Designing a minibinder against RimM

The target is the ribosome maturation factor RimM from Nitrosococcus oceani, and the binder is a helical miniprotein of 65 residues. All structures and binding changes described here are computed predictions, not measurements.

Target sequence: MELGQEATDDKRYVLVGRISGLYGVQGWLRVYSYTQPRNNILDYEPWYLQQNGAWQARRLRKGRVQGKGIVVALEGIDERDVAALWVGCEIAVHRDQLPPPQEGEYYWSDLIGLQVITLQGEVLGQVDRLLETGANDVLVVRGERERLLPFLMGMIVKQVDLQQGLLTVDWDPDF

Starting binder: SELAFAQFMGKYAVDAVETGSPKLFKLLALLYKQFVDYMKTKGVSEEEVFRMFMKEVEEEIKRRQ

A model of the two together, with the target as the first chain:
Amino acid sequence: MELGQEATDDKRYVLVGRISGLYGVQGWLRVYSYTQPRNNILDYEPWYLQQNGAWQARRLRKGRVQGKGIVVALEGIDERDVAALWVGCEIAVHRDQLPPPQEGEYYWSDLIGLQVITLQGEVLGQVDRLLETGANDVLVVRGERERLLPFLMGMIVKQVDLQQGLLTVDWDPDF
Amino acid sequence: SELAFAQFMGKYAVDAVETGSPKLFKLLALLYKQFVDYMKTKGVSEEEVFRMFMKEVEEEIKRRQ
């Protein structure tokens, strides 16, 4: 699961999309989803929209796929003039609303910021970001220098300890 | 882990060719450079590194047949 590519400062919130435009005159909104598949965003409730730096819960009154896009009607937004105020707004959910990842899979938002250590305890740095490759992602680890580590559980990545904030790798510190 | 990295690059190279994406080729080039630089510190020539890489590419092609 590659949610959270645009992580927030508050890790309780995971970005899942943004309001991309207006649909009709009754306050419906076009949504650009970051989920995979994109229509999974409709399975989450409530949504959180950021106003003046604060996340506010909004229930989905209705939502559907429309052509290649997604349109929704949100609680309290039933006129075009009101809806227009929200265009460009990020959409989040609480981390707890996300399904647990399958064994050996992790959300990107959970991996970013982990301290990366070798099997011998050498610190390589922290996970700065991930690069998508279509199959296994690549960790970009920022320390004294930038390192690219394929996210291969069992072969390169030996342990991910989200409680302690550690990612343990079989890796020569000189690599 | 050297082997795991080389195997990853081999699989990734086949994916990149099949996809034809310039973005994927740029990432492959970065991965390859990182590997070459490291293997040089171990006394492995660029020619030998290339042979290691191509072996993994060839094995991946066979695996997909």

The site on RimM is a hydrophobic patch built from the strand residues Leu131, Val138, Leu148 and Pro150, extended by Leu152, Trp171 and Phe175 in loops. It also takes in the loop from Thr133 to Asn136 and an acidic stretch carrying Asp170, Asp172 and Asp174. The starting binder meets it mainly through Ala4, Phe5, Phe8 and Tyr12 on helix 1, and Leu24, Leu27, Leu31, Gln34, Phe35 and Tyr38 on helix 2.

1. Leu30→Arg is favored by the calculation. On helix 2, the leucine only grazes target Leu148. The arginine rests against that residue and forms a salt bridge with target Glu146, although it also comes near the positive charge of target Arg129. A long side chain with a charged tip probably gains enough from packing and pairing to outweigh the repulsion. Arg30 is carried forward.

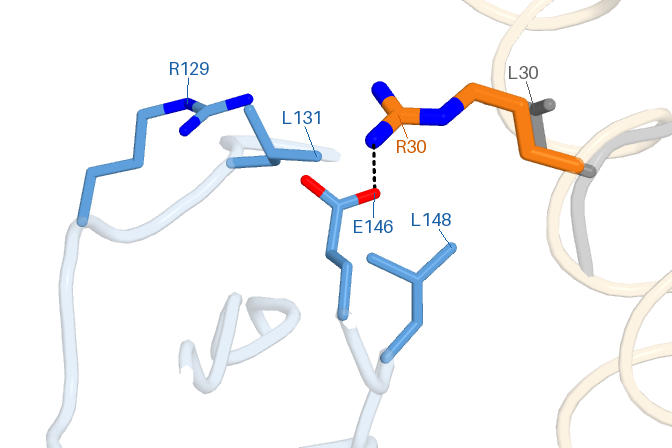
Leu30→Arg, with the old side chain in gray, the new one in orange, and target Arg129, Leu131, Glu146 and Leu148 in blue. These views use one predicted model apiece and draw its polar contacts as dashes; the discussion ignores those that don't recur across predictions.

2. Tyr12→Met/Leu27→Trp/Leu31→Ile/Gln34→Phe gives a large predicted loss against the best design so far. The original residues at 12, 27 and 31 lie against target Thr133, Leu131 and Leu148 respectively, and Gln34 hydrogen-bonds to the backbone of Leu148. The mutant cannot be placed reliably on the target. Phenylalanine cannot make that bond and tryptophan may crowd the interface, but no single edit can be blamed. None is kept.

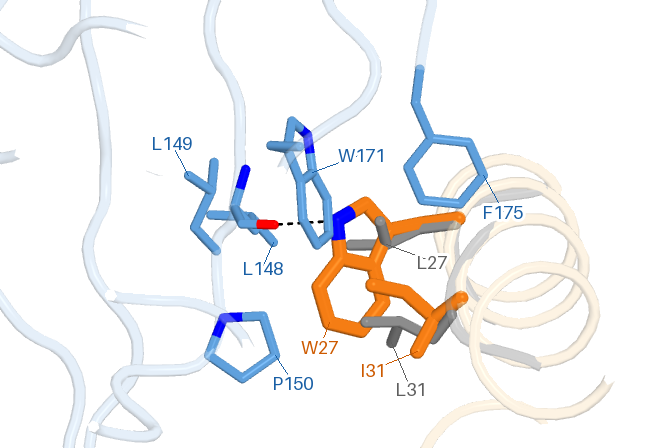
Leu27→Trp/Leu31→Ile near target Leu148, Pro150, Trp171 and Phe175, with the earlier binder overlaid on the new pose.

3. Tyr38→Phe leaves predicted binding about unchanged. The ring on helix 2 still sits against target Asp172, Asp174 and Phe175, while the hydrogen bond to Asp172 goes with the hydroxyl. Binder Lys42 now pairs with that aspartate, and binder Glu2 brings a like charge near it. The hydrogen bond appears to be either minor or compensated. Tyr38 stays.

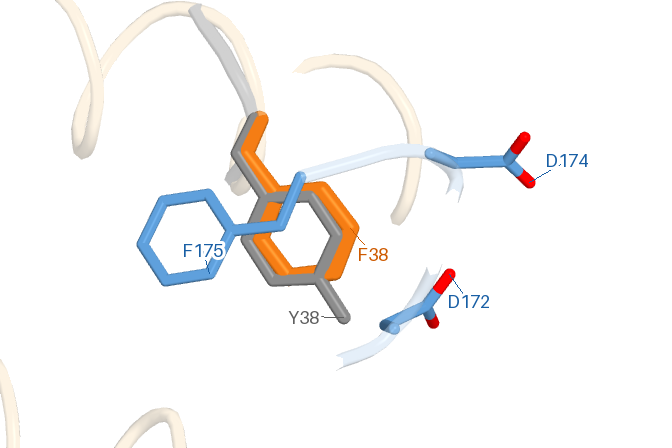
Tyr38→Phe beside target Asp172, Asp174 and Phe175.

4. Tyr12→Leu/Arg30→Asn/Tyr38→Glu is strongly disfavored by the calculation. Leu12 still reaches target Thr133, but the short Asn30 loses the salt bridge to target Glu146 and most of the contact with Leu148. Glu38 hydrogen-bonds to the backbone of target Phe175, yet puts a negative charge beside Asp172. Poorer charge matching at both positions is a plausible cause, though the edits are not separated. The mutant is dropped.

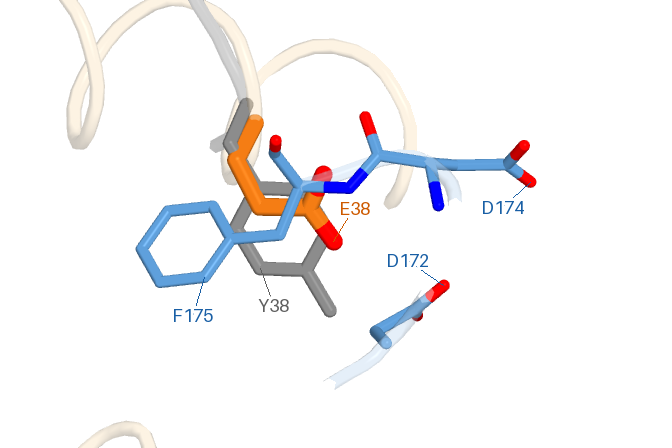
Tyr38→Glu with target Asp172, Asp174 and Phe175.

5. With Phe8→Leu/Leu27→Ser/Tyr38→Glu, predicted binding is greatly reduced. In the best design so far, Phe8 on helix 1 nestles among target Asn136, Val138, Pro150 and Leu152, Leu27 covers target Leu131, and Tyr38 faces the acidic stretch. No dependable arrangement emerges for the mutant, so its contacts are unknown. Shrinking two hydrophobic side chains and adding an acid near aspartates could each contribute. The edits are discarded.

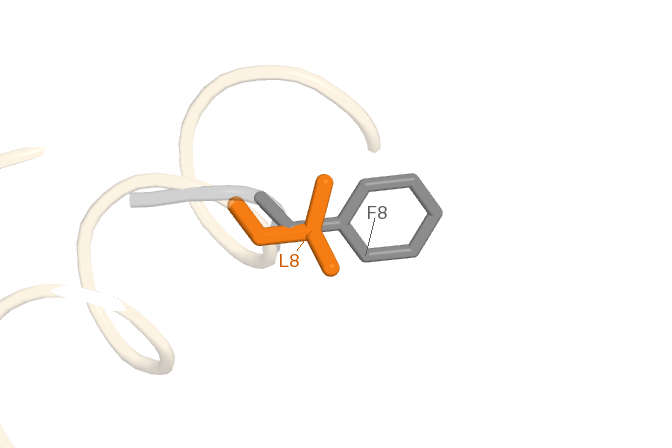
Phe8→Leu, with the earlier binder overlaid on the new pose.

6. Phe35→Ile is roughly neutral in the calculation. Both side chains lean on target Phe175 from helix 2, which suggests that a branched aliphatic group can do the ring's job here. Binder Ser1 gains a backbone hydrogen bond with target Asp170, and binder Lys42 a salt bridge with Asp172, without evident net benefit. Phe35 is retained.

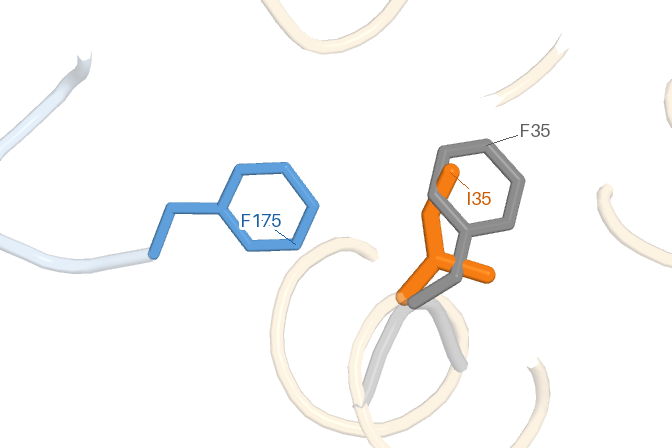
Phe35→Ile next to target Phe175.

7. Ser1→Lys brings a predicted loss. At the binder's N-terminus, serine only brushes target Asp170, Trp171 and Asp172, whereas lysine lies against all three. Among other small rearrangements, binder Phe8 trades target Leu152 for Thr133. A positive charge beside aspartates looks attractive, and the contacts do not readily explain the result. Ser1 stays.

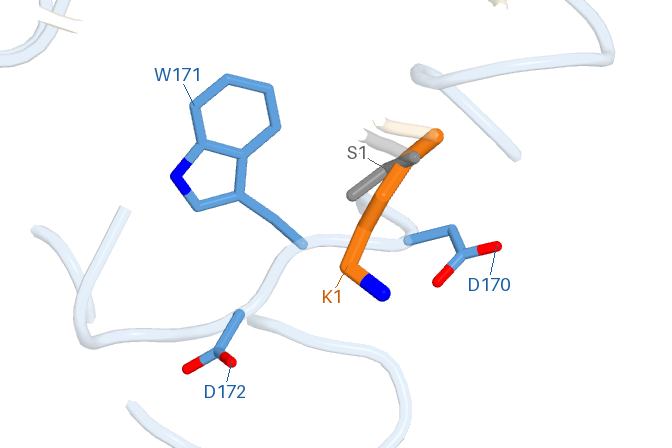
Ser1→Lys near target Asp170, Trp171 and Asp172.

8. Glu2→Ile/Gln34→Ile/Tyr38→Trp sharply reduces predicted binding. Glu2 on helix 1 has only a glancing contact with target Phe175, but Gln34 and Tyr38 both rest on that ring and hydrogen-bond to the target. The mutant's placement is uncertain. Isoleucine cannot replace the glutamine's bond to the target backbone, and tryptophan may be too bulky, although neither is tested alone. Nothing is carried forward.

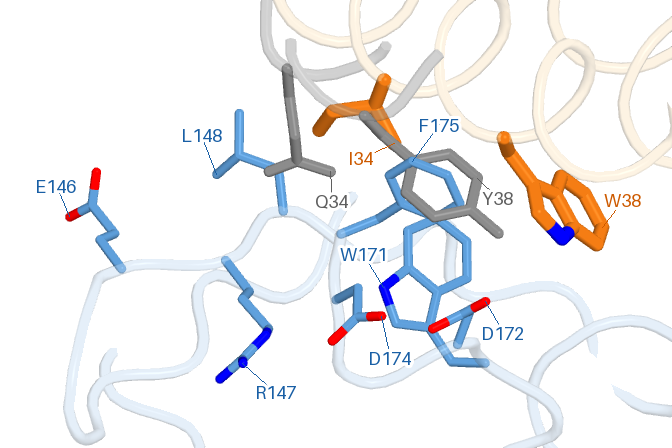
Gln34→Ile/Tyr38→Trp among target residues including Leu148, Trp171, Asp172 and Phe175.

9. For Ala4→Phe/Phe5→Met/Phe8→Thr/Leu24→Thr, the predicted loss is large. Phe4 keeps the alanine's contacts with target Met155 and Ile156, while Met5 holds target Trp171 and Phe175 but loses Pro150. Thr8 retains only a light touch on target Leu152, and Thr24 loosens its hold on target Thr133. The binder shifts on the surface, possibly because smaller side chains no longer fill the hydrophobic patch. The set is rejected.

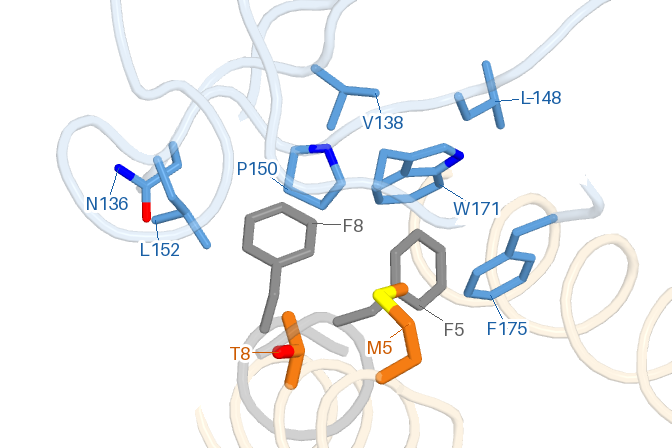
Phe5→Met/Phe8→Thr with target residues including Val138, Pro150, Leu152, Trp171 and Phe175.

10. Ser1→Asp is heavily disfavored by the calculation. The serine sits loosely by target Asp170 and Asp172, and with aspartate in its place the binder has no reliable predicted position. Repulsion between acids is a reasonable guess, but lysine is also disfavored here, so charge complementarity cannot be the whole explanation. The edit is dropped.

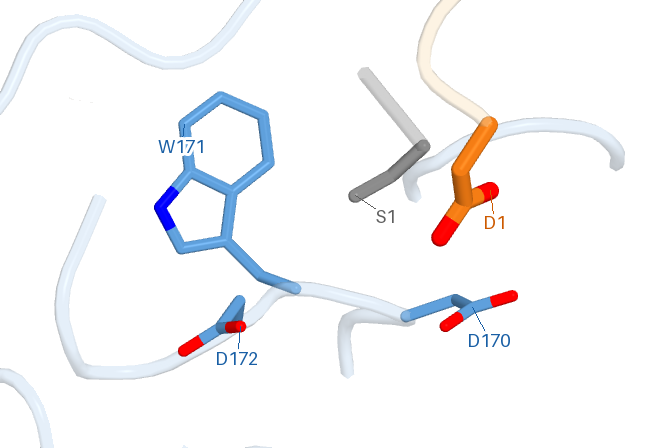
Ser1→Asp near target Asp170, Trp171 and Asp172.

11. Ser1→Met/Gly10→Ala/Glu58→Lys yields a predicted gain. Met1 merely skims target Asp170, and positions 10 and 58, on helices 1 and 3, make no lasting target contact before or after. Binder Ala4 even loses target Ile156, so the contacts do not account for the gain. Alanine may steady helix 1 better than glycine, though that is only an inference. All three edits enter the best design so far.

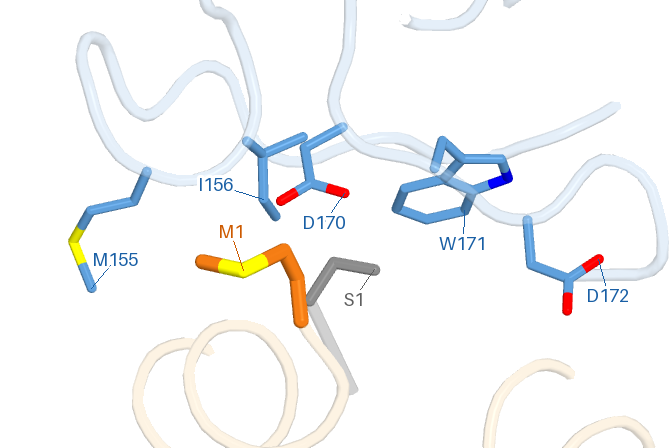
Ser1→Met with target Met155, Ile156, Asp170, Trp171 and Asp172.

12. With Gln34→Tyr, predicted binding is reduced. The tyrosine keeps a hydrogen bond to the backbone of target Leu148, adds one to the backbone of Phe175, and extends the packing to target Arg147 and Trp171. These richer contacts leave the loss unexplained, unless fitting the rigid ring costs more than it returns. Gln34 remains.

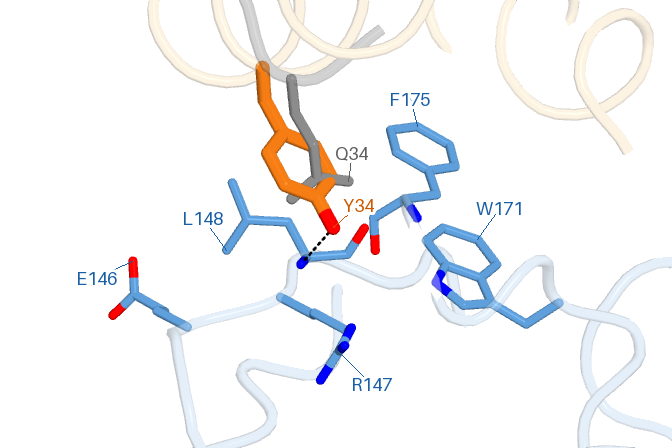
Gln34→Tyr among target Glu146, Arg147, Leu148, Trp171 and Phe175.

13. Ala4→Pro/Gln7→Lys/Val14→Leu/Lys23→Glu makes little difference to predicted binding. Proline meets target Met155 as alanine does, and is perhaps tolerated because it lies near the start of helix 1. The other three positions have no consistent target contact in either design. Binder Lys11 newly reaches target Ala135, but the mutant is not adopted.

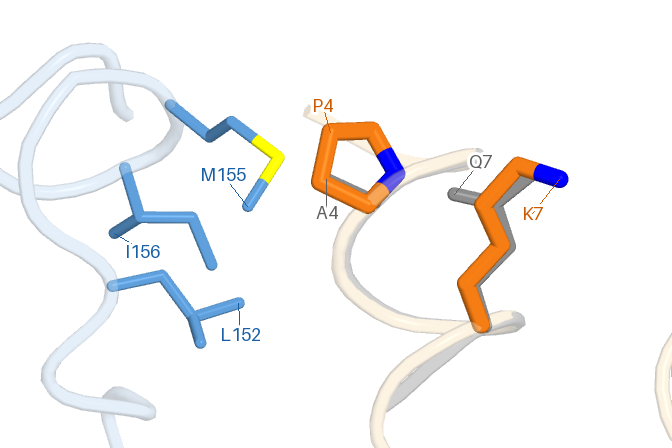
Ala4→Pro/Gln7→Lys near target Leu152, Met155 and Ile156.

14. Met1→Ser/Gln7→Lys/Tyr12→Val/Asp15→Asn greatly improves predicted binding. The restored Ser1 lightly touches target Ile156 and Asp170, Lys7 makes no steady contact, and the smaller Val12 preserves the contact with target Thr133. Where Asp15 only grazes target Ala135, Asn15 hydrogen-bonds to the backbone of Thr133 and lies against Gly134. Binder Phe8 also gains Thr133. A neutral amide that can donate a hydrogen bond probably suits this loop, and valine may let it approach, but the credit belongs to the set. All four edits are kept.

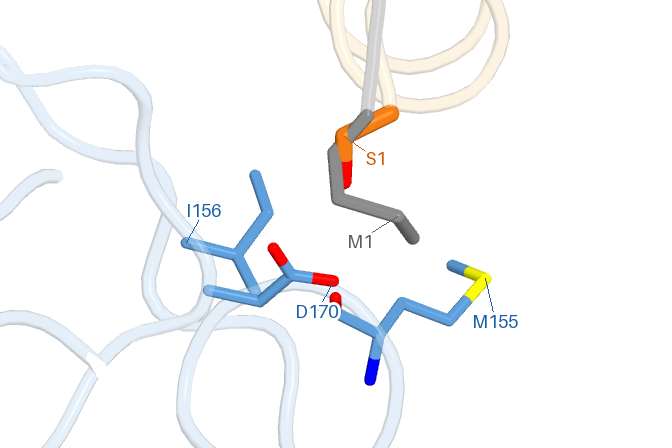
Met1→Ser beside target Met155, Ile156 and Asp170.

This last mutant is the best design overall, with a large predicted gain over the start, from which it differs by Gln7→Lys/Gly10→Ala/Tyr12→Val/Asp15→Asn/Leu30→Arg/Glu58→Lys. Its interface is modelled with confidence.

Final binder: SELAFAKFMAKVAVNAVETGSPKLFKLLARLYKQFVDYMKTKGVSEEEVFRMFMKEVKEEIKRRQ

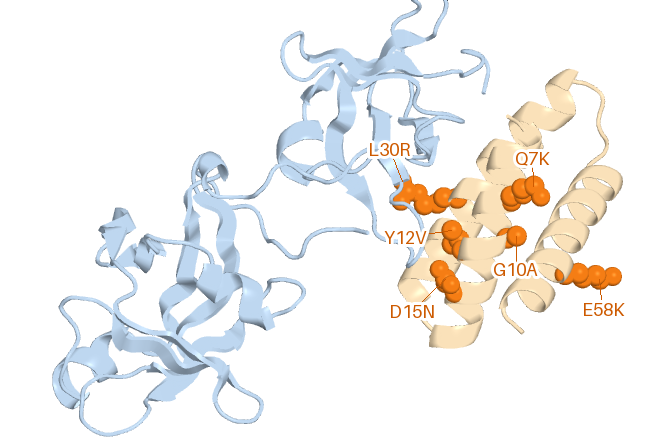
The whole final complex, with the target in pale blue, the binder in pale orange and the side chains that differ from the start as orange spheres.

The predictions favor a binder that covers RimM's hydrophobic patch with the rings of Phe5 and Phe8, supported by leucines at 24, 27 and 31. Around this core they favor Arg30 opposite target Glu146 and Gln34 against the backbone of target Leu148. As part of a combined change, they also favor Val12 and Asn15 along the target's Thr133 loop. Near target Phe175 there is some latitude: binder position 35 accepts phenylalanine or isoleucine, and 38 accepts tyrosine or phenylalanine.

Single edits argue against lysine or aspartate at binder position 1 and tyrosine at 34, even where they add contacts. Combined edits suggest, less directly, avoiding smaller side chains at 5 and 8, polar ones at 24 and 27, a nonpolar residue at 34, and an acid at 38 facing the target's aspartates.